The binder covers a patch of β-strands and neighbouring loops, with a helix at one edge, on a DUF1488 domain-containing protein from Paraburkholderia. All structures and binding effects described here come from computed models of the complex, not from measurements.

Target sequence: MLINFPSGPAFWTTNRTIAFAAFVDGVEVICELSLEAIEEHFGASRSRRDSMIAAFDRHRSRIEAVAQRVIPQRLAAGRCPLFSRDFY

The starting antibody Fv, which is the first lead: VH: QVHLQQSGAELLRPGTSVKMSCKASGYTFTKYAIGWTKQRPGHGLEWIGDINTENGKTNYNEKFKGKATLTADKSSSTAYMQFSSLTSEDSAIYYCARSYKKGIFRGLMDYWGQGTSVTVSS VL: DIILTQDELSNPVTSGESVSISCRSSKSLLNSQDLNKLNWFLQRPGQSPQLLIYLGLAHFSGVSDRFSGSGSGTDFTLEISRVKAEDVGVYYCQQSMQYPLTFGGGTKLEIK

Here is the predicted structure of the unmutated complex.
């Protein structure tokens, strides 16, 4: 399974997540990181979109590394959810 | 900081050609595309095309095929647009913008240059 | 080509009020991943367009929470709360669902 992360902004969703793209064997998938995970592990406030996206950007390499580990086990229907427990 | 610096204003005669430039800085040039947009005074925005700066692949709006030629120089981090057979209808402000090559962000133009004004004498 | 239609605002807006700007698409902009390929730009007088919203609802870097994108498929709205003098300009929607990329005709925001 070949996983890479393209250049591109992370973005808020209507699912109370921050989403970002990955390519898995050349097929684009959407990773969704819970706001809880960002607040607990990356020092951000849920009340400010700027704070959440900025925290994501500062820690993007770590978040992508976790996604790379989790995608093989959790990918379903082109989506991969990430939770606070994935960052321990 | 991402910056796109466009070449200066041009005053040209009908039937001639012009080549304008867009110099990128603050990011890895070959990781993104460069898109080009036309704006005539009092009119909206019209997409001309884009270029993959790594491999030179282009996509053109059919309206500008044969009119516009997009190129890029990796070594100078500069994209170019050339217009041929100029007419008064080519008088406009032309913008370059950083764009995305593929995926859900393809065609998204996030950072824009300041514009190049082209005036074709009537 | 996908045609984007934007209505004119009927009246100048009073500073501090909210305004809604509409964009309608001739074809659905919802892709196979349920993401809307619709972006919003502001062009202030004498300036280049600047990206405000992408994917119908996502804020670009540094964009105020006063801007809110909504809608799906063919009908989209940009809402601006507590309108300020700096919000004056022309708002464009733009689709990135298919080539050629196209823009709406623009909606001019003026403050009285």
């Amino acid at each position: 399974m070949l996983i890479n992360f393209p250049s591109g902004p992370a973005f808020w969703t209507t699912n109370r997540t921050i989403a970002f793209a990955a390519f898995v064997d050349g097929v684009e998938v959407i990773c969704e990181l819970s706001l809880e995970a960002i607040e607990e592990h990356f020092g951000a406030s849920r009340s400010r979109r700027d704070s959440m996206i900025a925290a994501f950007d500062r820690h993007r390499s770590r978040i992508e590394a976790v996604a790379q580990r989790v995608i093989p086990q959790r990918l379903a229907a082109g989506r991969c959810p990430l939770f606070s427990r994935d960052f321990y | 900081q991402v910056h796109l610096q466009q070449s200066g204003a041009e005053l040209l005669r009908p039937g001639t050609s012009v080549k304008m430039s867009c110099k990128a800085s603050g990011y890895t040039f070959t990781k993104y595309a460069i898109g080009w947009t036309k704006q005539r005074p009092g009119h909206g925005l019209e997409w001309i095309g884009d270029i993959n700066t790594e491999n030179g692949k282009t996509n053109y709006n059919e309206k500008f095929k044969g009119k516009a030629t997009l190129t890029a120089d990796k070594s100078s981090s500069t994209a170019y647009m050339q217009f041929s057979s100029l007419t008064s209808e080519d008088s406009a402000i032309y913008y370059c913008a950083r764009s995305y090559k593929k995926g859900i962000f393809r065609g998204l133009m996030d950072y824009w240059g300041q514009g190049t004004s082209v005036t074709v004498s009537s | 080509d996908i045609i984007l239609t934007q209505d004119e605002l009927s009246n100048p807006v009073t500073s501090g009020e909210s305004v809604s700007i509409s964009c309608r698409s001739s074809k659905s902009l919802l892709n196979s991943q349920d993401l809307n390929k619709l972006n919003w730009f502001l062009q202030r007088p004498g300036q280049s367009p600047q990206l405000l919203i992408y994917l119908g609802l996502a804020h670009f870097s540094g964009v105020s929470d006063r801007f809110s994108g909504s809608g799906s498929g063919t009908d989209f709205t940009l809402e601006i709360s507590r309108v300020k003098a700096e919000d004056v300009g022309v708002y464009y929607c733009q689709q990135s669902m298919q080539y050629p990329l196209t823009f709406g005709g623009g909606t001019k925001l003026e403050i009285k």

Residues are numbered sequentially along each chain, rather than by an antibody scheme.

## Variant 1

Problem: What happens with light-chain L35→F in CDR-L1 and H59→F in CDR-L2?

Solution: Computed binding goes up, and this variant becomes the current lead. Light-chain F35 keeps the leucine's contacts with target F11 and I30 and also reaches R79, probably because the ring covers more surface. Position 59 loses its hold on target R49, and light-chain Q33 and Y54 lose hydrogen bonds to the target backbone. F35 is the likelier source of the gain, though it is not tested alone.

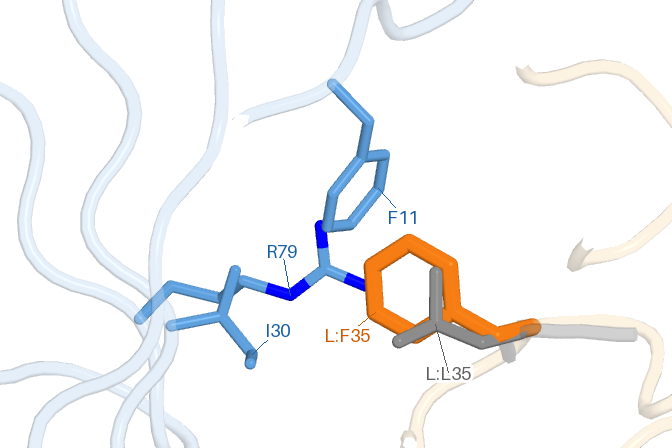
Light-chain L35→F beside target F11, I30 and R79, with the old side chain gray, the new one orange and target residues blue. Only one of the repeated predictions is pictured each time, with dashes for its possible hydrogen bonds; the discussion ignores those that don't recur across predictions.

## Variant 2

Problem: How does the lead respond to heavy-chain Y100→F and F105→I in CDR-H3, plus light-chain framework Y54→H?

Solution: Predicted binding is far weaker, and the antibody cannot be placed reliably. In the lead, these aromatic residues together cover target G8, P9 and F11. Rings suit proline and phenylalanine surfaces, so shrinking positions 105 and 54 may remove important support.

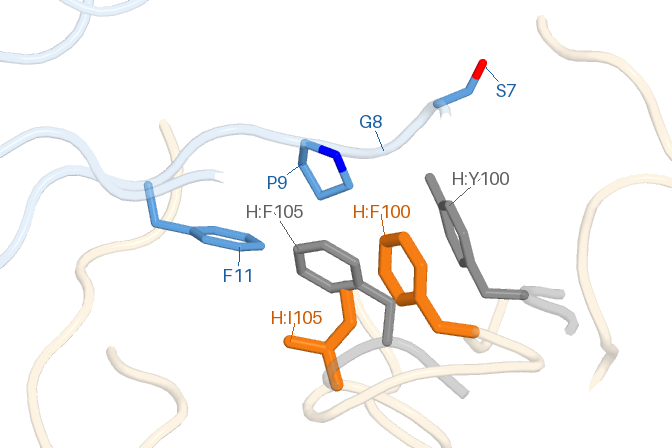
Heavy-chain F105→I and Y100→F near target S7, G8, P9 and F11.

## Variant 3

Problem: What follows from heavy-chain Y32→D in CDR-H1 and I104→L in CDR-H3, with light-chain L55→M in CDR-L2?

Solution: The modelled interaction gets weaker. Heavy-chain L104 keeps target F11 and the backbone hydrogen bond to E28, but no longer lies against E28 or I30. Light-chain M55 lets go of F11. Heavy-chain D32 now hydrogen-bonds to target S7, and light-chain Y54 to the A10 backbone, but these bonds apparently cannot repay the lost packing.

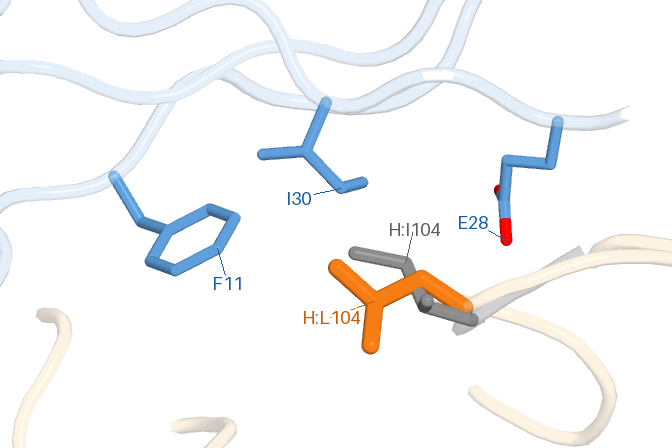
Heavy-chain I104→L beside target F11, E28 and I30.

## Variant 4

Problem: What do the larger side chains of heavy-chain I104→F and light-chain L55→W do?

Solution: Computed binding drops sharply, leaving no dependable model of the complex. Both original residues touch target F11, so the added rings may crowd an already occupied space.

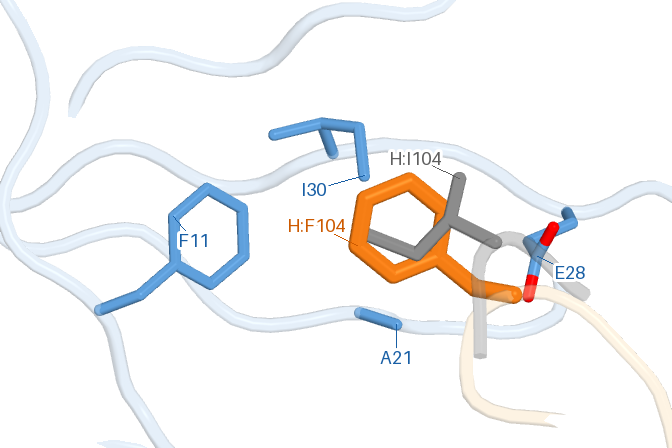
Heavy-chain I104→F near target F11, A21, E28 and I30.

## Variant 5

Problem: What comes of light-chain D34→E in CDR-L1, with L55→W and L57→T in CDR-L2?

Solution: Predicted binding is much weaker, with an uncertain placement. In the lead, light-chain D34 only grazes target R79, and L57 skims W12 and T14, whereas L55 rests on F11. Tryptophan at 55 is shared with the previous variant, making it a suspect without proving the case.

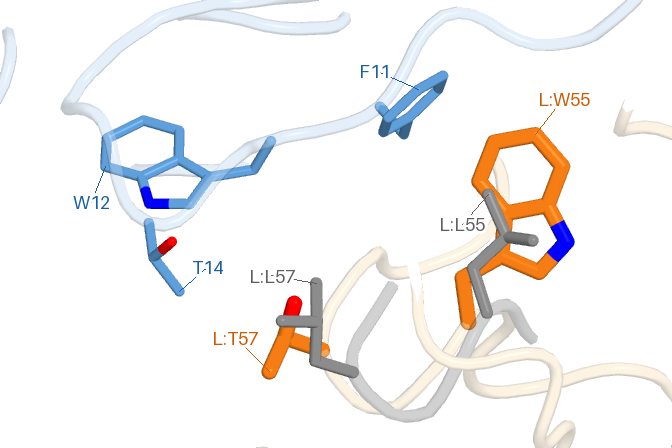
Light-chain L55→W and L57→T near target F11, W12 and T14.

## Variant 6

Problem: How do light-chain F35→V and L57→Y fare together?

Solution: The modelled interaction gets far weaker. Light-chain V35 still meets target F11 but seems too short to reach I30 and R79. New light-chain contacts do not compensate: Y57 with target T14, Q33 with I30, and a hydrogen bond from Y54 to the A10 backbone.

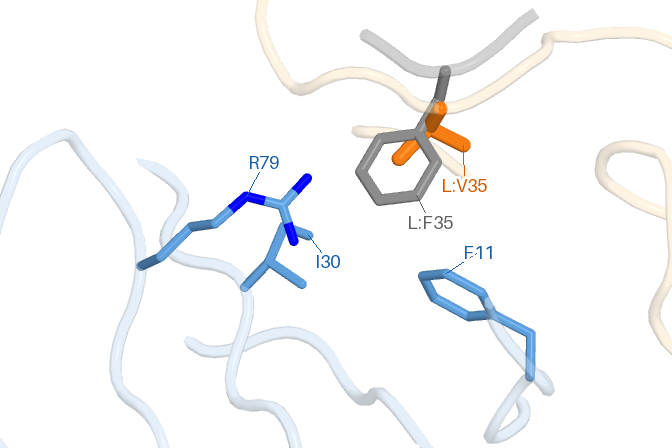
Light-chain F35→V beside target F11, I30 and R79.

## Variant 7

Problem: What is the effect of heavy-chain Y100→W with light-chain Y54→L?

Solution: Computed binding goes down steeply, and no trustworthy arrangement emerges. The lead's heavy-chain Y100 lies on target G8 and P9, and its light-chain Y54 on P9 and F11. A bulkier ring at one position or a missing ring at the other could spoil the fit around the proline.

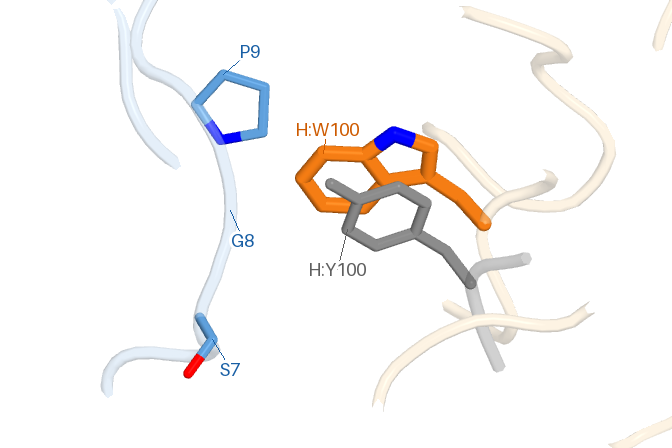
Heavy-chain Y100→W near target S7, G8 and P9.

## Variant 8

Problem: What happens when heavy-chain Y32→W and G103→A, the latter in CDR-H3, join light-chain Y54→T?

Solution: Predicted binding is far weaker, and the antibody's position is unresolved. In the lead, heavy-chain Y32 touches target S7, while G103 brushes F23 and E28. Threonine at light-chain 54 probably cannot span P9 and F11, though either heavy-chain change may also contribute.

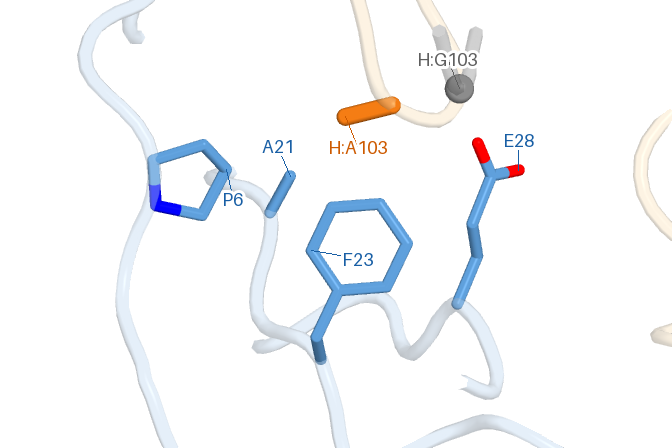
Heavy-chain G103→A near target P6, A21, F23 and E28.

## Variant 9

Problem: How does the design behave with heavy-chain Y32→F and I104→T?

Solution: The modelled interaction weakens greatly. Heavy-chain F32 preserves the contact with target S7. Heavy-chain T104 adds a hydrogen bond to target E28 but gives up isoleucine's packing against F11, E28 and I30, and neighbouring F105 loses target G8. Nonpolar bulk at 104 seems more valuable than the extra bond.

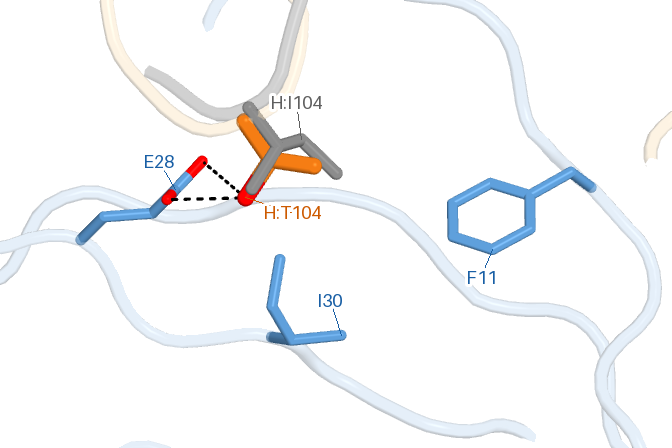
Heavy-chain I104→T beside target F11, E28 and I30.

## Variant 10

Problem: What results from heavy-chain F105→Q and light-chain D34→V?

Solution: Computed binding goes down a long way. The antibody shifts: heavy-chain Q105 retains only target F11, and heavy-chain Y32 and Y100 leave the S7–P9 loop. Light-chain V34 now meets target E28, V29 and I30, while light-chain L57 and F59 form backbone hydrogen bonds with T14 and W12. These additions apparently cannot replace the aromatic grip on the loop.

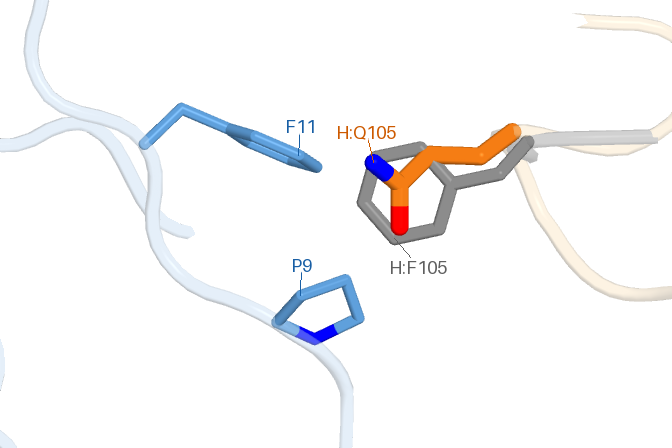
Heavy-chain F105→Q near target P9 and F11, with the old binder laid onto the new pose.

## Variant 11

Problem: What does heavy-chain K102→D in CDR-H3 do alongside light-chain D34→L and Y54→T?

Solution: Predicted binding falls heavily, with no convincing complex. The lead's heavy-chain K102 lies against target F23, which a short aspartate might not reach, and its light-chain D34 is peripheral. Removing the light-chain Y54 ring from target P9 and F11 is again a plausible cause.

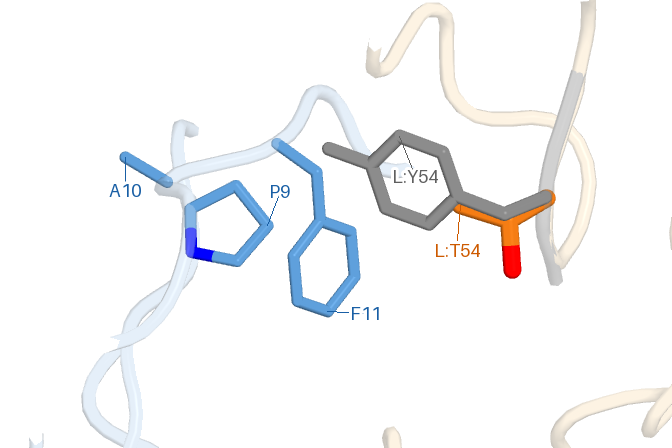
Light-chain Y54→T near target P9, A10 and F11, with the variant laid onto the earlier design's pose.

## Variant 12

Problem: What about heavy-chain G103→P with light-chain F35→L and Y54→Q?

Solution: The modelled interaction gets much weaker, and its geometry is unreliable. Leucine at light-chain 35 contacts target F11 and I30 in the starting design, so it is unlikely to explain this alone. Proline may distort CDR-H3, and glutamine offers target P9 and F11 no ring.

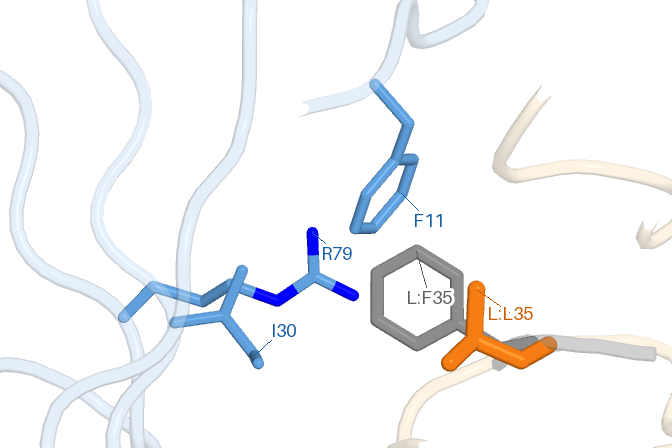
Light-chain F35→L near target F11, I30 and R79, with the variant laid onto the earlier design's pose.

## Variant 13

Problem: What is the effect of light-chain Q33→L in CDR-L1 and F60→A in CDR-L2?

Solution: Predicted binding is stronger, so both changes pass into the current lead. Light-chain L33 keeps the backbone hydrogen bond to target R79 and now nestles against E28 and I30. Leucine probably suits the isoleucine and the carbon stem of the glutamate. Position 60 makes no lasting contact before or after, so its share is unknown.

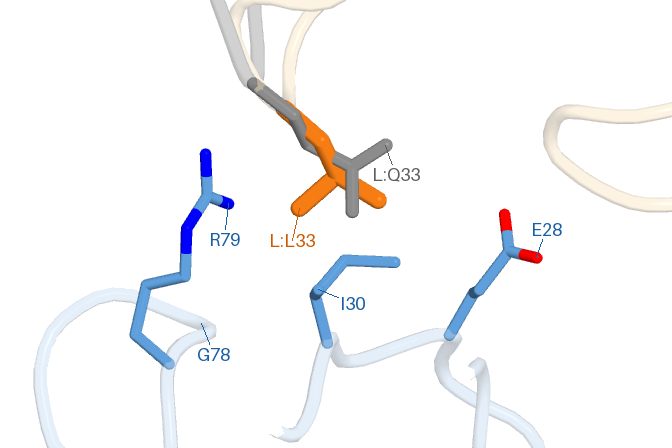
Light-chain Q33→L beside target E28, I30, G78 and R79.

## Variant 14

Problem: How do the acidic side chains of heavy-chain Y100→E and light-chain F35→E fare?

Solution: Computed binding plunges, and the model finds no credible placement. The replaced rings cover target G8 and P9, and F11, I30 and R79, respectively. Glutamate could in principle pair with R79, but burying charge against these mostly nonpolar surfaces is likely costly.

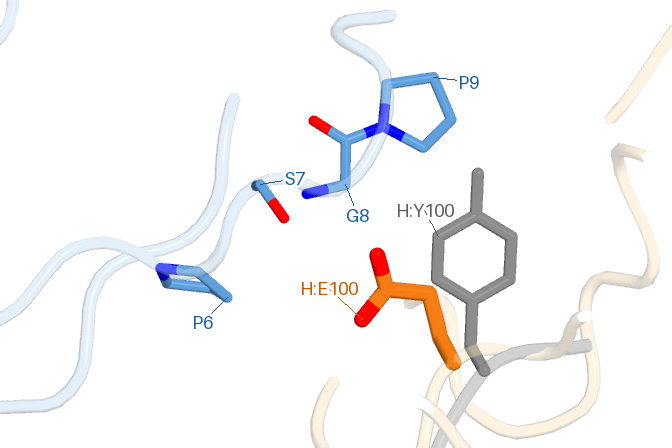
Heavy-chain Y100→E near target P6, S7, G8 and P9.

## Variant 15

Problem: What follows from heavy-chain T53→A in CDR-H2 and K102→E, with light-chain L57→F?

Solution: The modelled interaction gets stronger, and the current lead takes on all three changes. Light-chain F57 rests on target F11, whereas leucine only skimmed W12 and T14. Heavy-chain E102 keeps target F23 despite the reversed charge, and position 53 stays off the interface. The added aromatic contact is a plausible reason, but is not isolated.

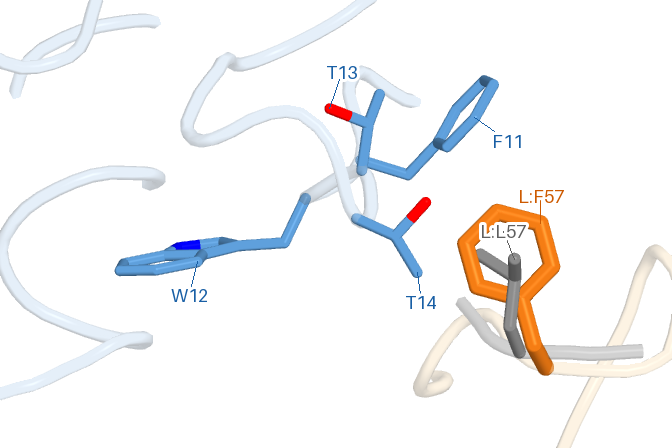
Light-chain L57→F beside target F11, W12, T13 and T14.

## Variant 16

Problem: What happens with the adjacent heavy-chain changes G103→L and I104→T?

Solution: Predicted binding is far weaker. Heavy-chain L103 gains contact with target E28, and T104 adds a hydrogen bond to it, but isoleucine's packing against F11 and E28 disappears. As in variant 9, a small polar residue seems a poor substitute here.

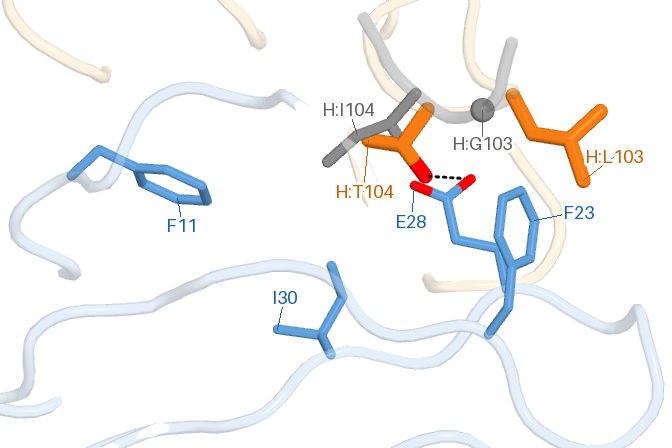
Heavy-chain I104→T and G103→L near target F11, F23, E28 and I30.

## Variant 17

Problem: How does the lead respond to heavy-chain Y100→F, E102→W and I104→L?

Solution: Computed binding goes down. Heavy-chain F100 preserves tyrosine's contacts with target S7, G8 and P9, but W102 only grazes F23. L104 keeps target F11 and the backbone bond while losing its packing against E28. Together with variant 3, this suggests that isoleucine's shape matters.

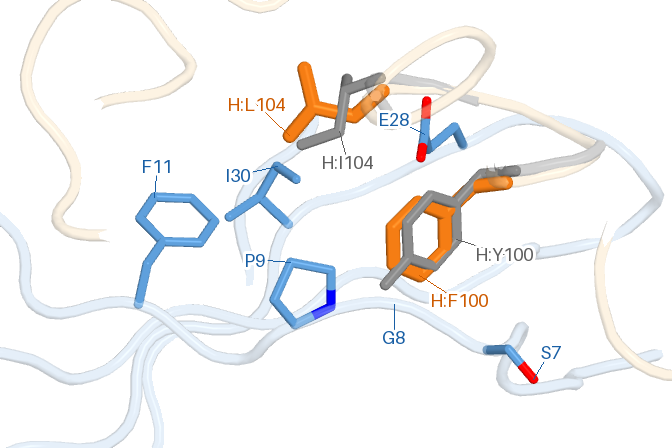
Heavy-chain Y100→F and I104→L near target S7, G8, P9, F11, E28 and I30.

## What this target wants

The best design overall is variant 15, with a confidently modelled interface and far stronger predicted binding than the start. It carries heavy-chain T53→A and K102→E, and light-chain Q33→L, L35→F, L57→F, H59→F and F60→A.

Final sequence: VH: QVHLQQSGAELLRPGTSVKMSCKASGYTFTKYAIGWTKQRPGHGLEWIGDINAENGKTNYNEKFKGKATLTADKSSSTAYMQFSSLTSEDSAIYYCARSYKEGIFRGLMDYWGQGTSVTVSS VL: DIILTQDELSNPVTSGESVSISCRSSKSLLNSLDFNKLNWFLQRPGQSPQLLIYLGFAFASGVSDRFSGSGSGTDFTLEISRVKAEDVGVYYCQQSMQYPLTFGGGTKLEIK

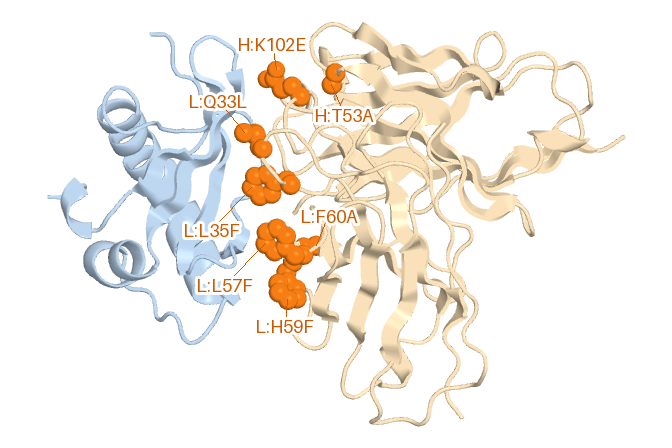
The whole final complex, with the target pale blue, the binder pale orange and side chains that differ from the start as orange spheres.

The predictions favor surrounding target F11 with nonpolar side chains: heavy-chain I104 and F105, and light-chain F35, Y54, L55, F57 and A58. The target's S7–P9 loop is best covered by aromatic rings, from heavy-chain Y32, Y100 and F105 and light-chain Y54.

Around target E28, I30 and R79, the models favor leucine at light-chain 33, phenylalanine at light-chain 35 and isoleucine at heavy-chain 104, with backbone hydrogen bonds from position 33 to R79 and 104 to E28. At the edges, heavy-chain E102 meets target F23, while light-chain F59 and V63 hold R49 in the final model.

The predictions argue against replacing light-chain Y54, putting tryptophan at light-chain 55, shrinking light-chain F35 or heavy-chain F105, and exchanging heavy-chain I104 for leucine, phenylalanine or threonine. Every variant combines changes, so these are patterns rather than isolated effects. Across them, trading close nonpolar packing for extra hydrogen bonds goes with weaker predicted binding.